# Editing a nanobody against NAD(P)H-dependent oxidoreductase subunit E

The surface this nanobody covers is a patch of helices and adjoining loops on NAD(P)H-dependent oxidoreductase subunit E from unclassified Chloroflexota. It mixes acidic, polar and hydrophobic side chains.

Target sequence, possibly a single domain: MELAKANAIMERYTTWNANEALIPMLQEIQHEYGYIPDVLTALISETFDVPLTQIYGVATFYSDFRALPQAEHRVLLCEGLACYVCGSQELHRTVKEKLGIEYGQTTPDNKFILERANYCFGACQLMPMVEIDHTFYGNVTPERLLELIDQTAKSEGHSSHE

Starting nanobody: QVQLVESGGGLVQAGGSLRLSCAASGLTISDYPLGWFRQAPGKEREFVAAIGKLGFTVYADSVKGRFTISRDNSKNTQYLQMNSLKPEDTAVYYCAAARRRIHRDKSYYDYWGQGTQVTVSS

This is the structural model for those sequences.
């Protein structure tokens, strides 16, 4: 994820009353990214001194906001320096071979989007880290990543009514 | 007792560079949003740059692209790298720390250094 655009958006609102800034700021973020990334909610909470629960409350209450990318499932690979040393390059290659997509791309069936983070989540002992659908996994191997992707793909397509 | 001490100021020719340091004692900077302000003679103290605990940065328009704020939590020190200096940058530079959030308004900052002079000759 590229944070420079988010920083530019947030900078314009730093002189605003925080409660008045939240909705228009989230609207601009969604315009740039297609959804409201979790990492940006943490930055907003710290920057504007706003409770994280208030940000999530706004983001989930209004139907115009999306907390997820434009795919059914998101695979987020950590590519911070510590994760890089611990083998995130191999995880990227594994996902590319399995799903046939690059960072920022969605599979043709709209099941998966692949994204990257270039920052540390503050859990260095859990590296390399992967997030799938808001669940974080630490010490992820290529084999485990493939297992997680397969499990995620198999968990959908069921309908309780037809 | 909280103390912020600036260093690294001085005289430099236009187009030159300086790196200001602000060493803290009596507080742990990793817990604080940090900032830099400056005051030219006969003018009010104005915002230069700020950095949050999670790395968000904001700059005054007049210094954007030329100045870089940073922090080294292991040394309990923040820095202001000033490149492409102009005579208009001549001022006393103050470092600051806020208890709650970063802001462009100086009233949000609770701790201040004594200042260091930066003079840019044409």
């Amino acid at each position: 994820m590229e944070l420079a655009k988010a920083n530019a958006i947030m900078e314009r609102y730093t002189t605003w009353n925080a409660n008045e800034a939240l909705i228009p700021m989230l609207q601009e973020i969604q315009h740039e990214y297609g959804y409201i990334p979790d990492v940006l909610t943490a930055l907003i909470s710290e920057t504007f001194d706003v409770p994280l629960t208030q940000i999530y409350g706004v983001a989930t209450f209004y139907s115009d906001f999306r907390a997820l990318p434009q795919a059914e499932h998101r695979v987020l690979l950590c590519e911070g320096l510590a994760c890089y040393v611990c083998g995130s390059q191999e995880l990227h290659r594994t996902v590319k071979e399995k799903l046939g997509i690059e960072y920022g791309q969605t599979t043709p069936d709209n099941k998966f989007i692949l994204e990257r983070a270039n920052y540390c989540f503050g859990a260095c002992q859990l590296m390399p880290m992967v997030e799938i659908d808001h669940t974080f996994y630490g010490n992820v191997t290529p084999e485990r990543l493939l297992e997680l992707i397969d499990q995620t793909a198999k968990s959908e397509g069921h309908s309780s009514h037809e | 007792q909280v103390q912020l001490v600036e260093s690294g100021g001085g005289l430099v020719q236009a187009g030159g560079s300086l790196r200001l340091s602000c060493a803290a004692s009596g507080l742990t900077i990793s817990d604080y949003p940090l900032g830099w302000f400056r005051q030219a003679p006969g003018k009010e103290r104005e915002f230069v740059a700020a950095i949050g605990k999670l790395g968000f940065t904001v700059y005054a328009d007049s210094v954007k692209g030329r100045f870089t704020i940073s922090r080294d939590n292991s040394k309990n020190t923040q820095y202001l790298q000033m490149n492409s200096l102009k005579p208009e940058d001549t001022a006393v530079y103050y470092c600051a720390a806020a208890r709650r959030r970063i802001h462009r308004d100086k009233s949000y900052y609770d701790y201040w250094g004594q200042g260091t002079q930066v003079t840019v000759s044409s």

Numbering runs sequentially along each chain, without an antibody scheme. Every structure here is predicted, and every binding verdict is computed from those structures rather than measured. Each candidate is built on and compared with the reference, the best design so far.

## R100H

R100 lies in the binder's CDR3. The starting design has no dependable placement on the target, so its contacts are unknown. In this binder, R100H is predicted to leave binding about the same. The histidine version is no easier to place, and the start remains the reference.

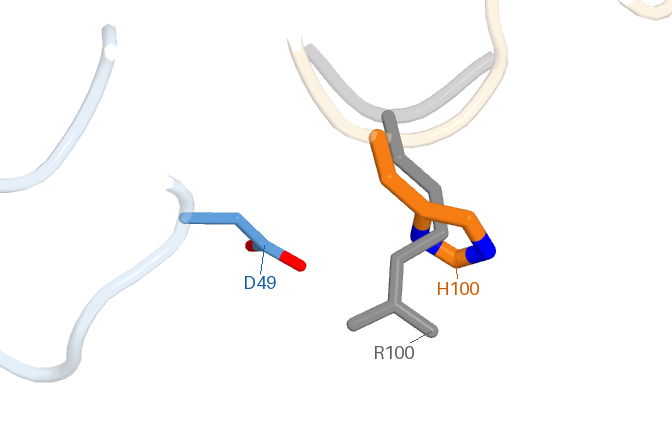
R100H near target D49, with the old side chain gray, the new one orange and the target blue. Each close-up shows one of several predicted models, with close polar atoms joined by dashes; only those that persist from model to model count as bonds in the text.

## V58A

V58 lies in CDR2, also without assignable contacts. The computed verdict on this variant is stabilizing for binding. The nanobody now settles into a defined position, with A58 against target E11. Removing two methyl groups may let CDR2 approach that helix more closely. V58A is carried forward.

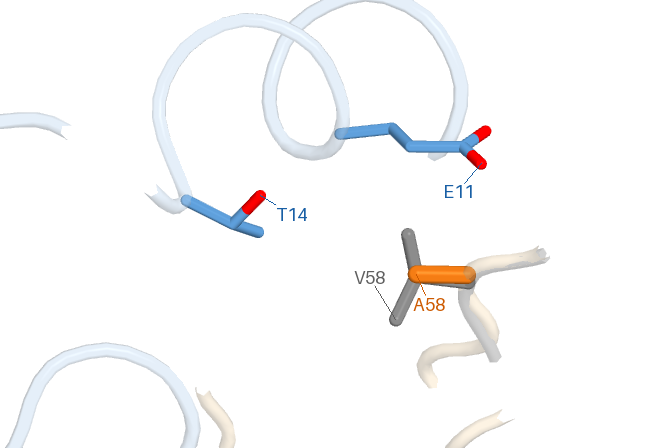
V58A with target E11 and T14.

## G52N + F56L + R101W

In CDR2, G52 grazes target E46, while F56 rests on target N7, M10, E11, T14 and T47. In CDR3, R101 hydrogen-bonds to the target's T14 backbone and lies against its F48 and D49.

Looking at these edits, the predicted verdict is strongly unfavorable. The complex becomes uncertain. Losing the ring or the arginine could be responsible, as could crowding at the glycine. The reference stands.

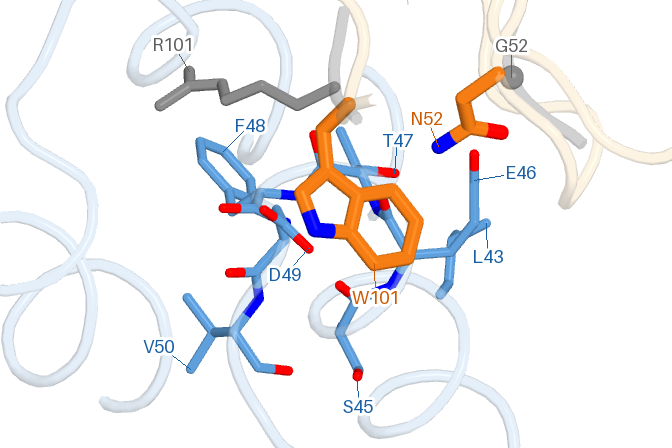
R101W and G52N laid onto the earlier design's pose, near target E46, T47, F48 and D49.

## F56H

This edit changes only the binder ring lying across target M10, T47 and their neighbors. With F56H, affinity will probably fall sharply. No reliable arrangement emerges, and the edit is dropped. Histidine's polar ring may shed water here without finding suitable hydrogen-bond partners.

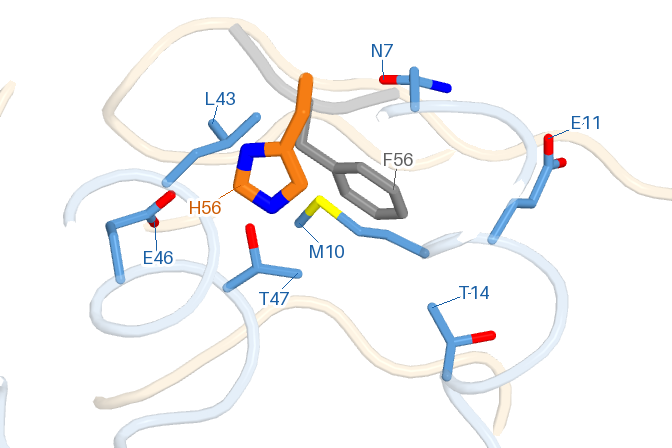
F56H laid onto the earlier design's pose, near target N7, M10, E11 and T47.

## K53Y + L54S + R101S

Binder K53 touches target E46 and hydrogen-bonds to it through the backbone. L54 nestles against target A42, L43 and E46, and R101 spans target T14, F48 and D49.

Together, these edits are predicted to strongly disfavor binding. The model cannot place the candidate, so it is set aside. Two positive charges and a hydrophobic contact vanish beside acidic residues, and any of these losses could matter.

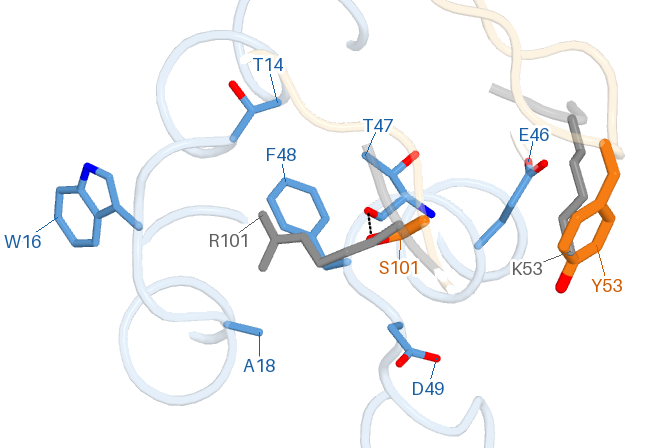
R101S and K53Y with target T14, E46, F48 and D49.

## F56T + Y59R + R104H

F56 covers the target patch around M10, and the Y59 backbone hydrogen-bonds to target E11. In CDR3, R104 forms a salt bridge with target E11, hydrogen-bonds to T14 and touches T15.

In this binder, the combination boosts predicted binding and becomes the reference. T56 touches target M10 and hydrogen-bonds to T47, R59 keeps the backbone bond, and H104 lies against target T14 and T15. Binder A58 gains contact with target T14, and binder I102 with T14 and T47. Closer packing may outweigh the salt bridges that R104 and framework K64 lose with target E11, though no single edit can be credited.

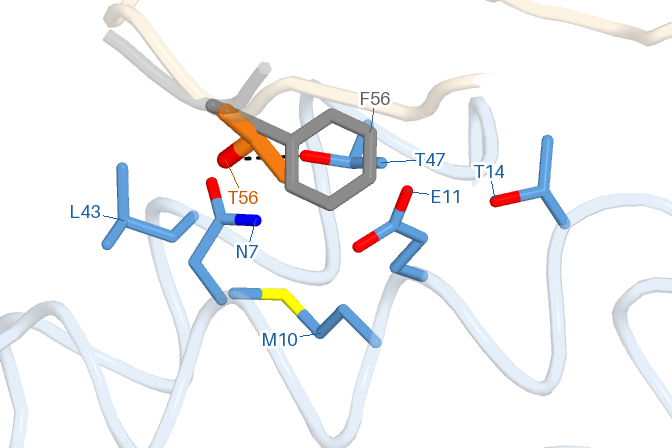
F56T with target N7, M10, E11 and T47.

## L54I + R59S + R101Y

L54 contacts target L43 and E46, with a backbone hydrogen bond to the latter, and R59's backbone binds target E11. R101 now hydrogen-bonds to the target backbone at T14 and W16, beside F48 and D49.

The computed verdict is heavily destabilizing. The binding position is unresolved, and the reference holds. Tyrosine cannot reproduce arginine's several hydrogen-bond donors, a plausible cause that the other edits leave unproven.

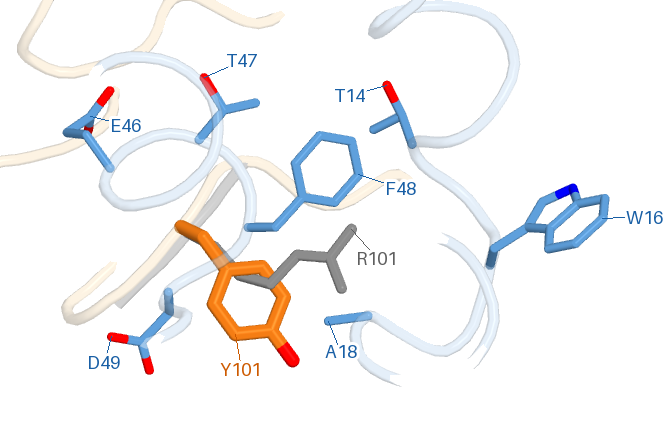
R101Y laid onto the earlier design's pose, near target T14, W16, F48 and D49.

## T57N + H103R + H104Q

Binder T57 hydrogen-bonds to target N7 through both backbone and side chain. H103 touches target T15, and H104 touches T14 and T15.

For this trio, the prediction is very unfavorable. With no trustworthy complex, it is discarded. Replacing both rings with flexible chains may loosen the fit around target T15, but T57N could equally be responsible.

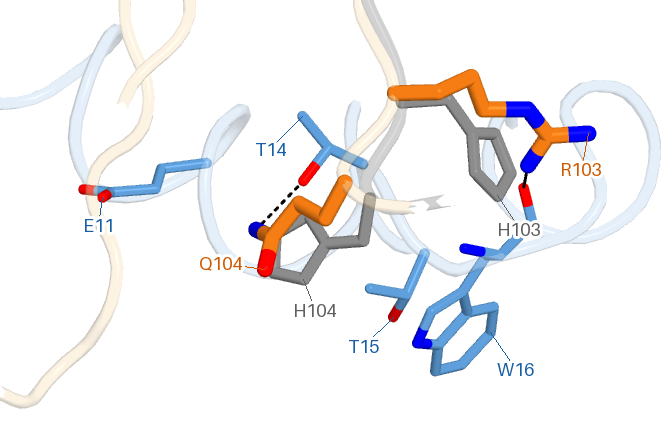
H104Q and H103R with target E11, T14, T15 and W16.

## R59Y + R100Q + I102L

R59 makes its backbone bond to target E11, R100 forms a salt bridge with target D49, and I102 sits against target T14 and T47.

With these edits, affinity will probably decrease, so the reference stays. Y59 and L102 keep the same partners, while Q100 touches target D49 without pairing charges. Binder K64 regains target E11, and H103 bonds to the target's T14 backbone. However, A58 and H104 lose contact with target T14, and R101 with target D49. The contacts do not single out a cause.

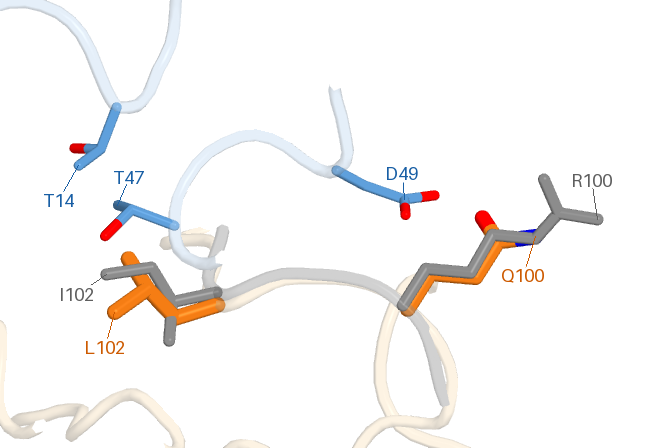
I102L and R100Q with target T14, T47 and D49.

## T56V + R59G + R100Y

T56 touches target M10 and hydrogen-bonds to T47. R59 and R100 engage target E11 and D49 as before.

These edits have a roughly neutral influence on predicted binding and are not kept. V56 trades the hydrogen bond for contact with target L43, and Y100 touches target D49 without a salt bridge. G59 retains the backbone bond, which needs no side chain. Binder K64 recovers target E11, H104 swaps packing for a hydrogen bond at target T14, and R101 loses target D49. Gains may offset losses, but neither replaced arginine looks essential.

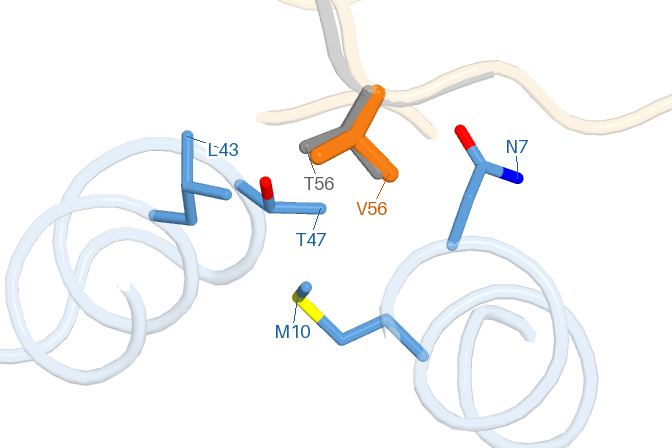
T56V with target N7, M10, L43 and T47.

## K53Q + A58D + R101Y

K53 lies against target E46, A58 against target E11 and T14, and R101 along the target's T14 and W16 backbone.

In this binder, the set greatly reduces predicted binding. It has no convincing placement and is dropped. Aspartate would put a negative charge beside target E11 while two positive charges disappear, so electrostatics may be the problem.

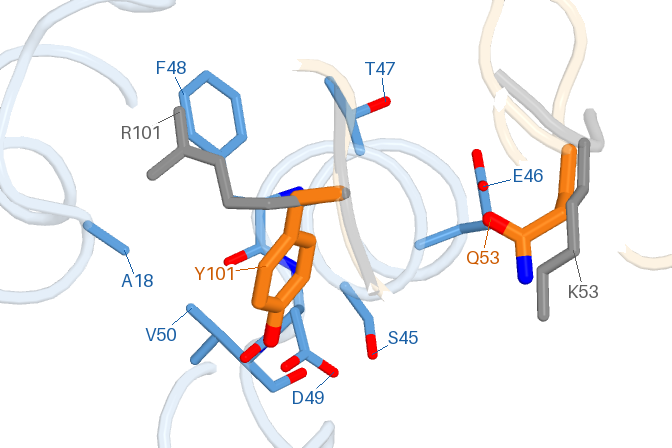
R101Y and K53Q laid onto the earlier design's pose, near target E46, T47, F48 and D49.

## K53L + A58H + R101Y

The same binder residues change, facing target E46, E11 and the T14 to W16 stretch, respectively. The modelled verdict is severely destabilizing. Placement is again uncertain, and the reference is unchanged. No acid is added, so repulsion from D58 cannot explain both results. Bulk at 58 or the loss of K53 or R101 could.

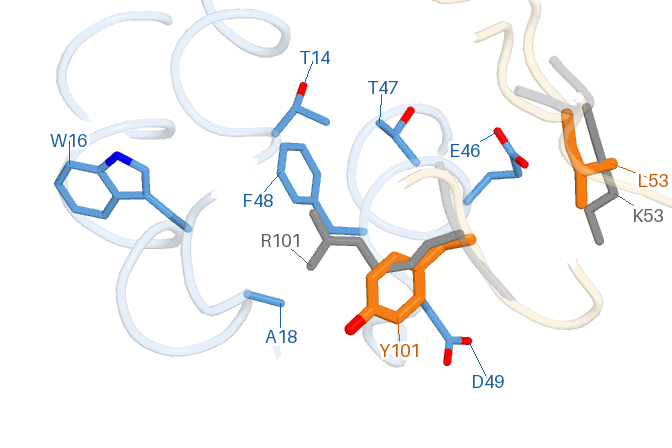
R101Y and K53L laid onto the earlier design's pose, near target T14, W16, E46 and D49.

## P33R + T56F + R59Y

P33, in CDR1, only brushes target E46. T56 contacts target M10 and T47, and R59's backbone binds target E11. The latter two edits restore starting residues.

Looking at this combination, the predicted verdict is favorable, and it becomes the reference. R33 forms salt bridges with target E46 and D49 and hydrogen-bonds to the E46 backbone. F56 covers target N7, M10, E11 and T47, and Y59 keeps the backbone bond. Binder K64 regains target E11, and I102 makes a backbone-to-backbone bond with target T47. Lost are L54's bond to target E46, A58's contact with target T14 and R100's packing against target D49. Arginine bridging two acids is an appealing explanation, though P33R is not tested alone.

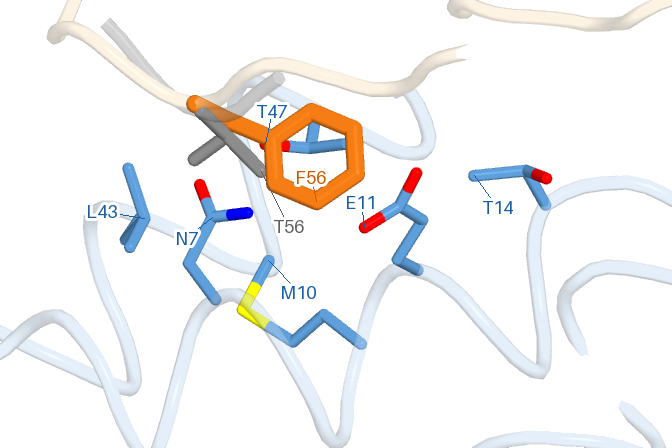
T56F with target N7, M10, E11 and T47.

## Y109W

Y109, in CDR3, has no persistent contact with the target. With Y109W, affinity will probably stay put. Tryptophan finds no steady partner either, presumably because the position lies outside the interface. The reference keeps tyrosine.

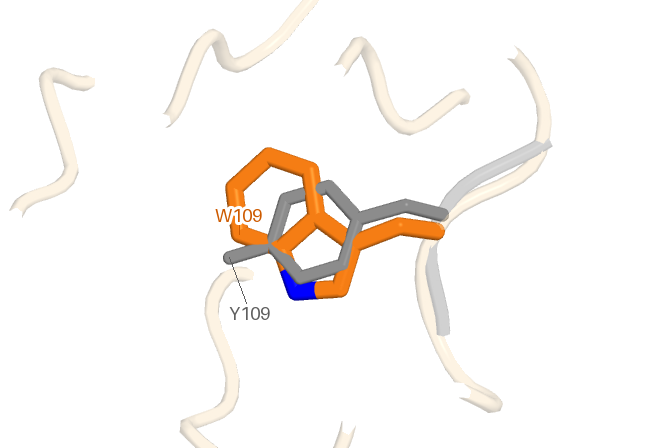
Y109W, with no target residue close enough to draw.

## F56W

F56 sits on target N7, M10, E11 and T47. F56W within the binding region is predicted to strongly disfavor binding. The complex loses definition, and the edit is dropped. Since smaller threonine and valine are accommodated in other candidates, the double ring may simply be too large.

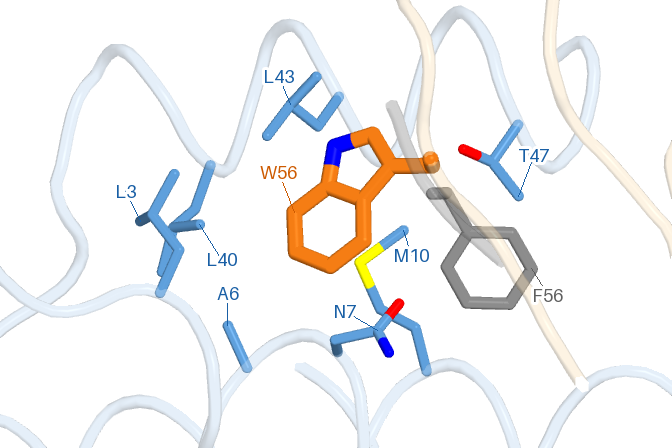
F56W with target N7, M10, L43 and T47.

## R33E + G55S + F56L

R33 pairs with target E46 and D49, G55 skims target N7, and F56 covers the patch around target M10.

In this binder, the edits sharply reduce predicted binding. No firm arrangement remains, and the reference stands. Glutamate facing two acids should be repelled, although G55S may strain the loop and F56L also appears in an earlier unfavorable candidate.

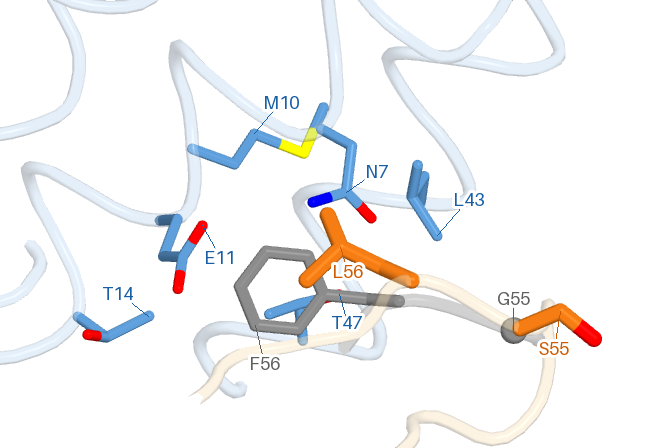
F56L and G55S with target N7, M10, E11 and T47.

## What the target wants

The best design carries P33R + V58A + R104H. Its predicted binding is far better than the start's, with moderate confidence in the interface.

Final sequence: QVQLVESGGGLVQAGGSLRLSCAASGLTISDYRLGWFRQAPGKEREFVAAIGKLGFTAYADSVKGRFTISRDNSKNTQYLQMNSLKPEDTAVYYCAAARRRIHHDKSYYDYWGQGTQVTVSS

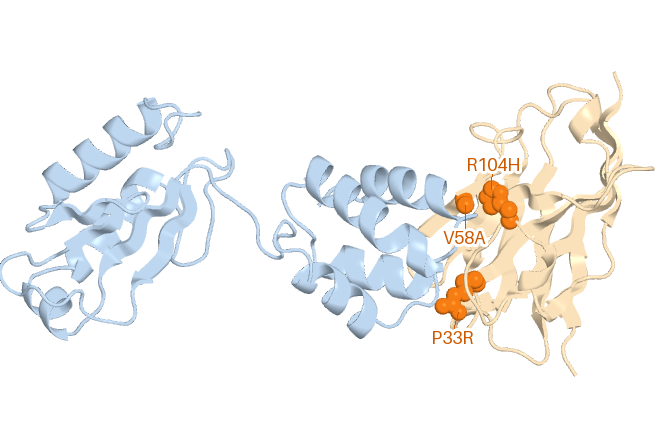
The final complex, with the target pale blue, the binder pale orange and side chains differing from the start as orange spheres.

The predictions favor a compact CDR2 against the target's helices. Alanine at binder position 58, beside target E11, is the only gain isolated by a single edit. Position 56, over target M10 and T47, accepts phenylalanine, or threonine or valine alongside other edits, but disfavors histidine and tryptophan. Binder L54 supplies hydrophobic contact with target L43. Positions 57 and 59 bind target N7 and E11 through the backbone, and 59 tolerates varied side chains.

The predictions also favor positive charge near the target's acids, with binder R33 at E46 and D49, K53 beside E46, and K64 at E11. In CDR3, R101 donates hydrogen bonds to the target's T14 and W16 backbone, I102 meets target T47, and H103 and H104 cover target T15. Every candidate replacing R101 fares much worse in prediction, though always with other edits. The cautious course is to keep that arginine, avoid acids at 33 and 58, and avoid enlarging 56 or 58.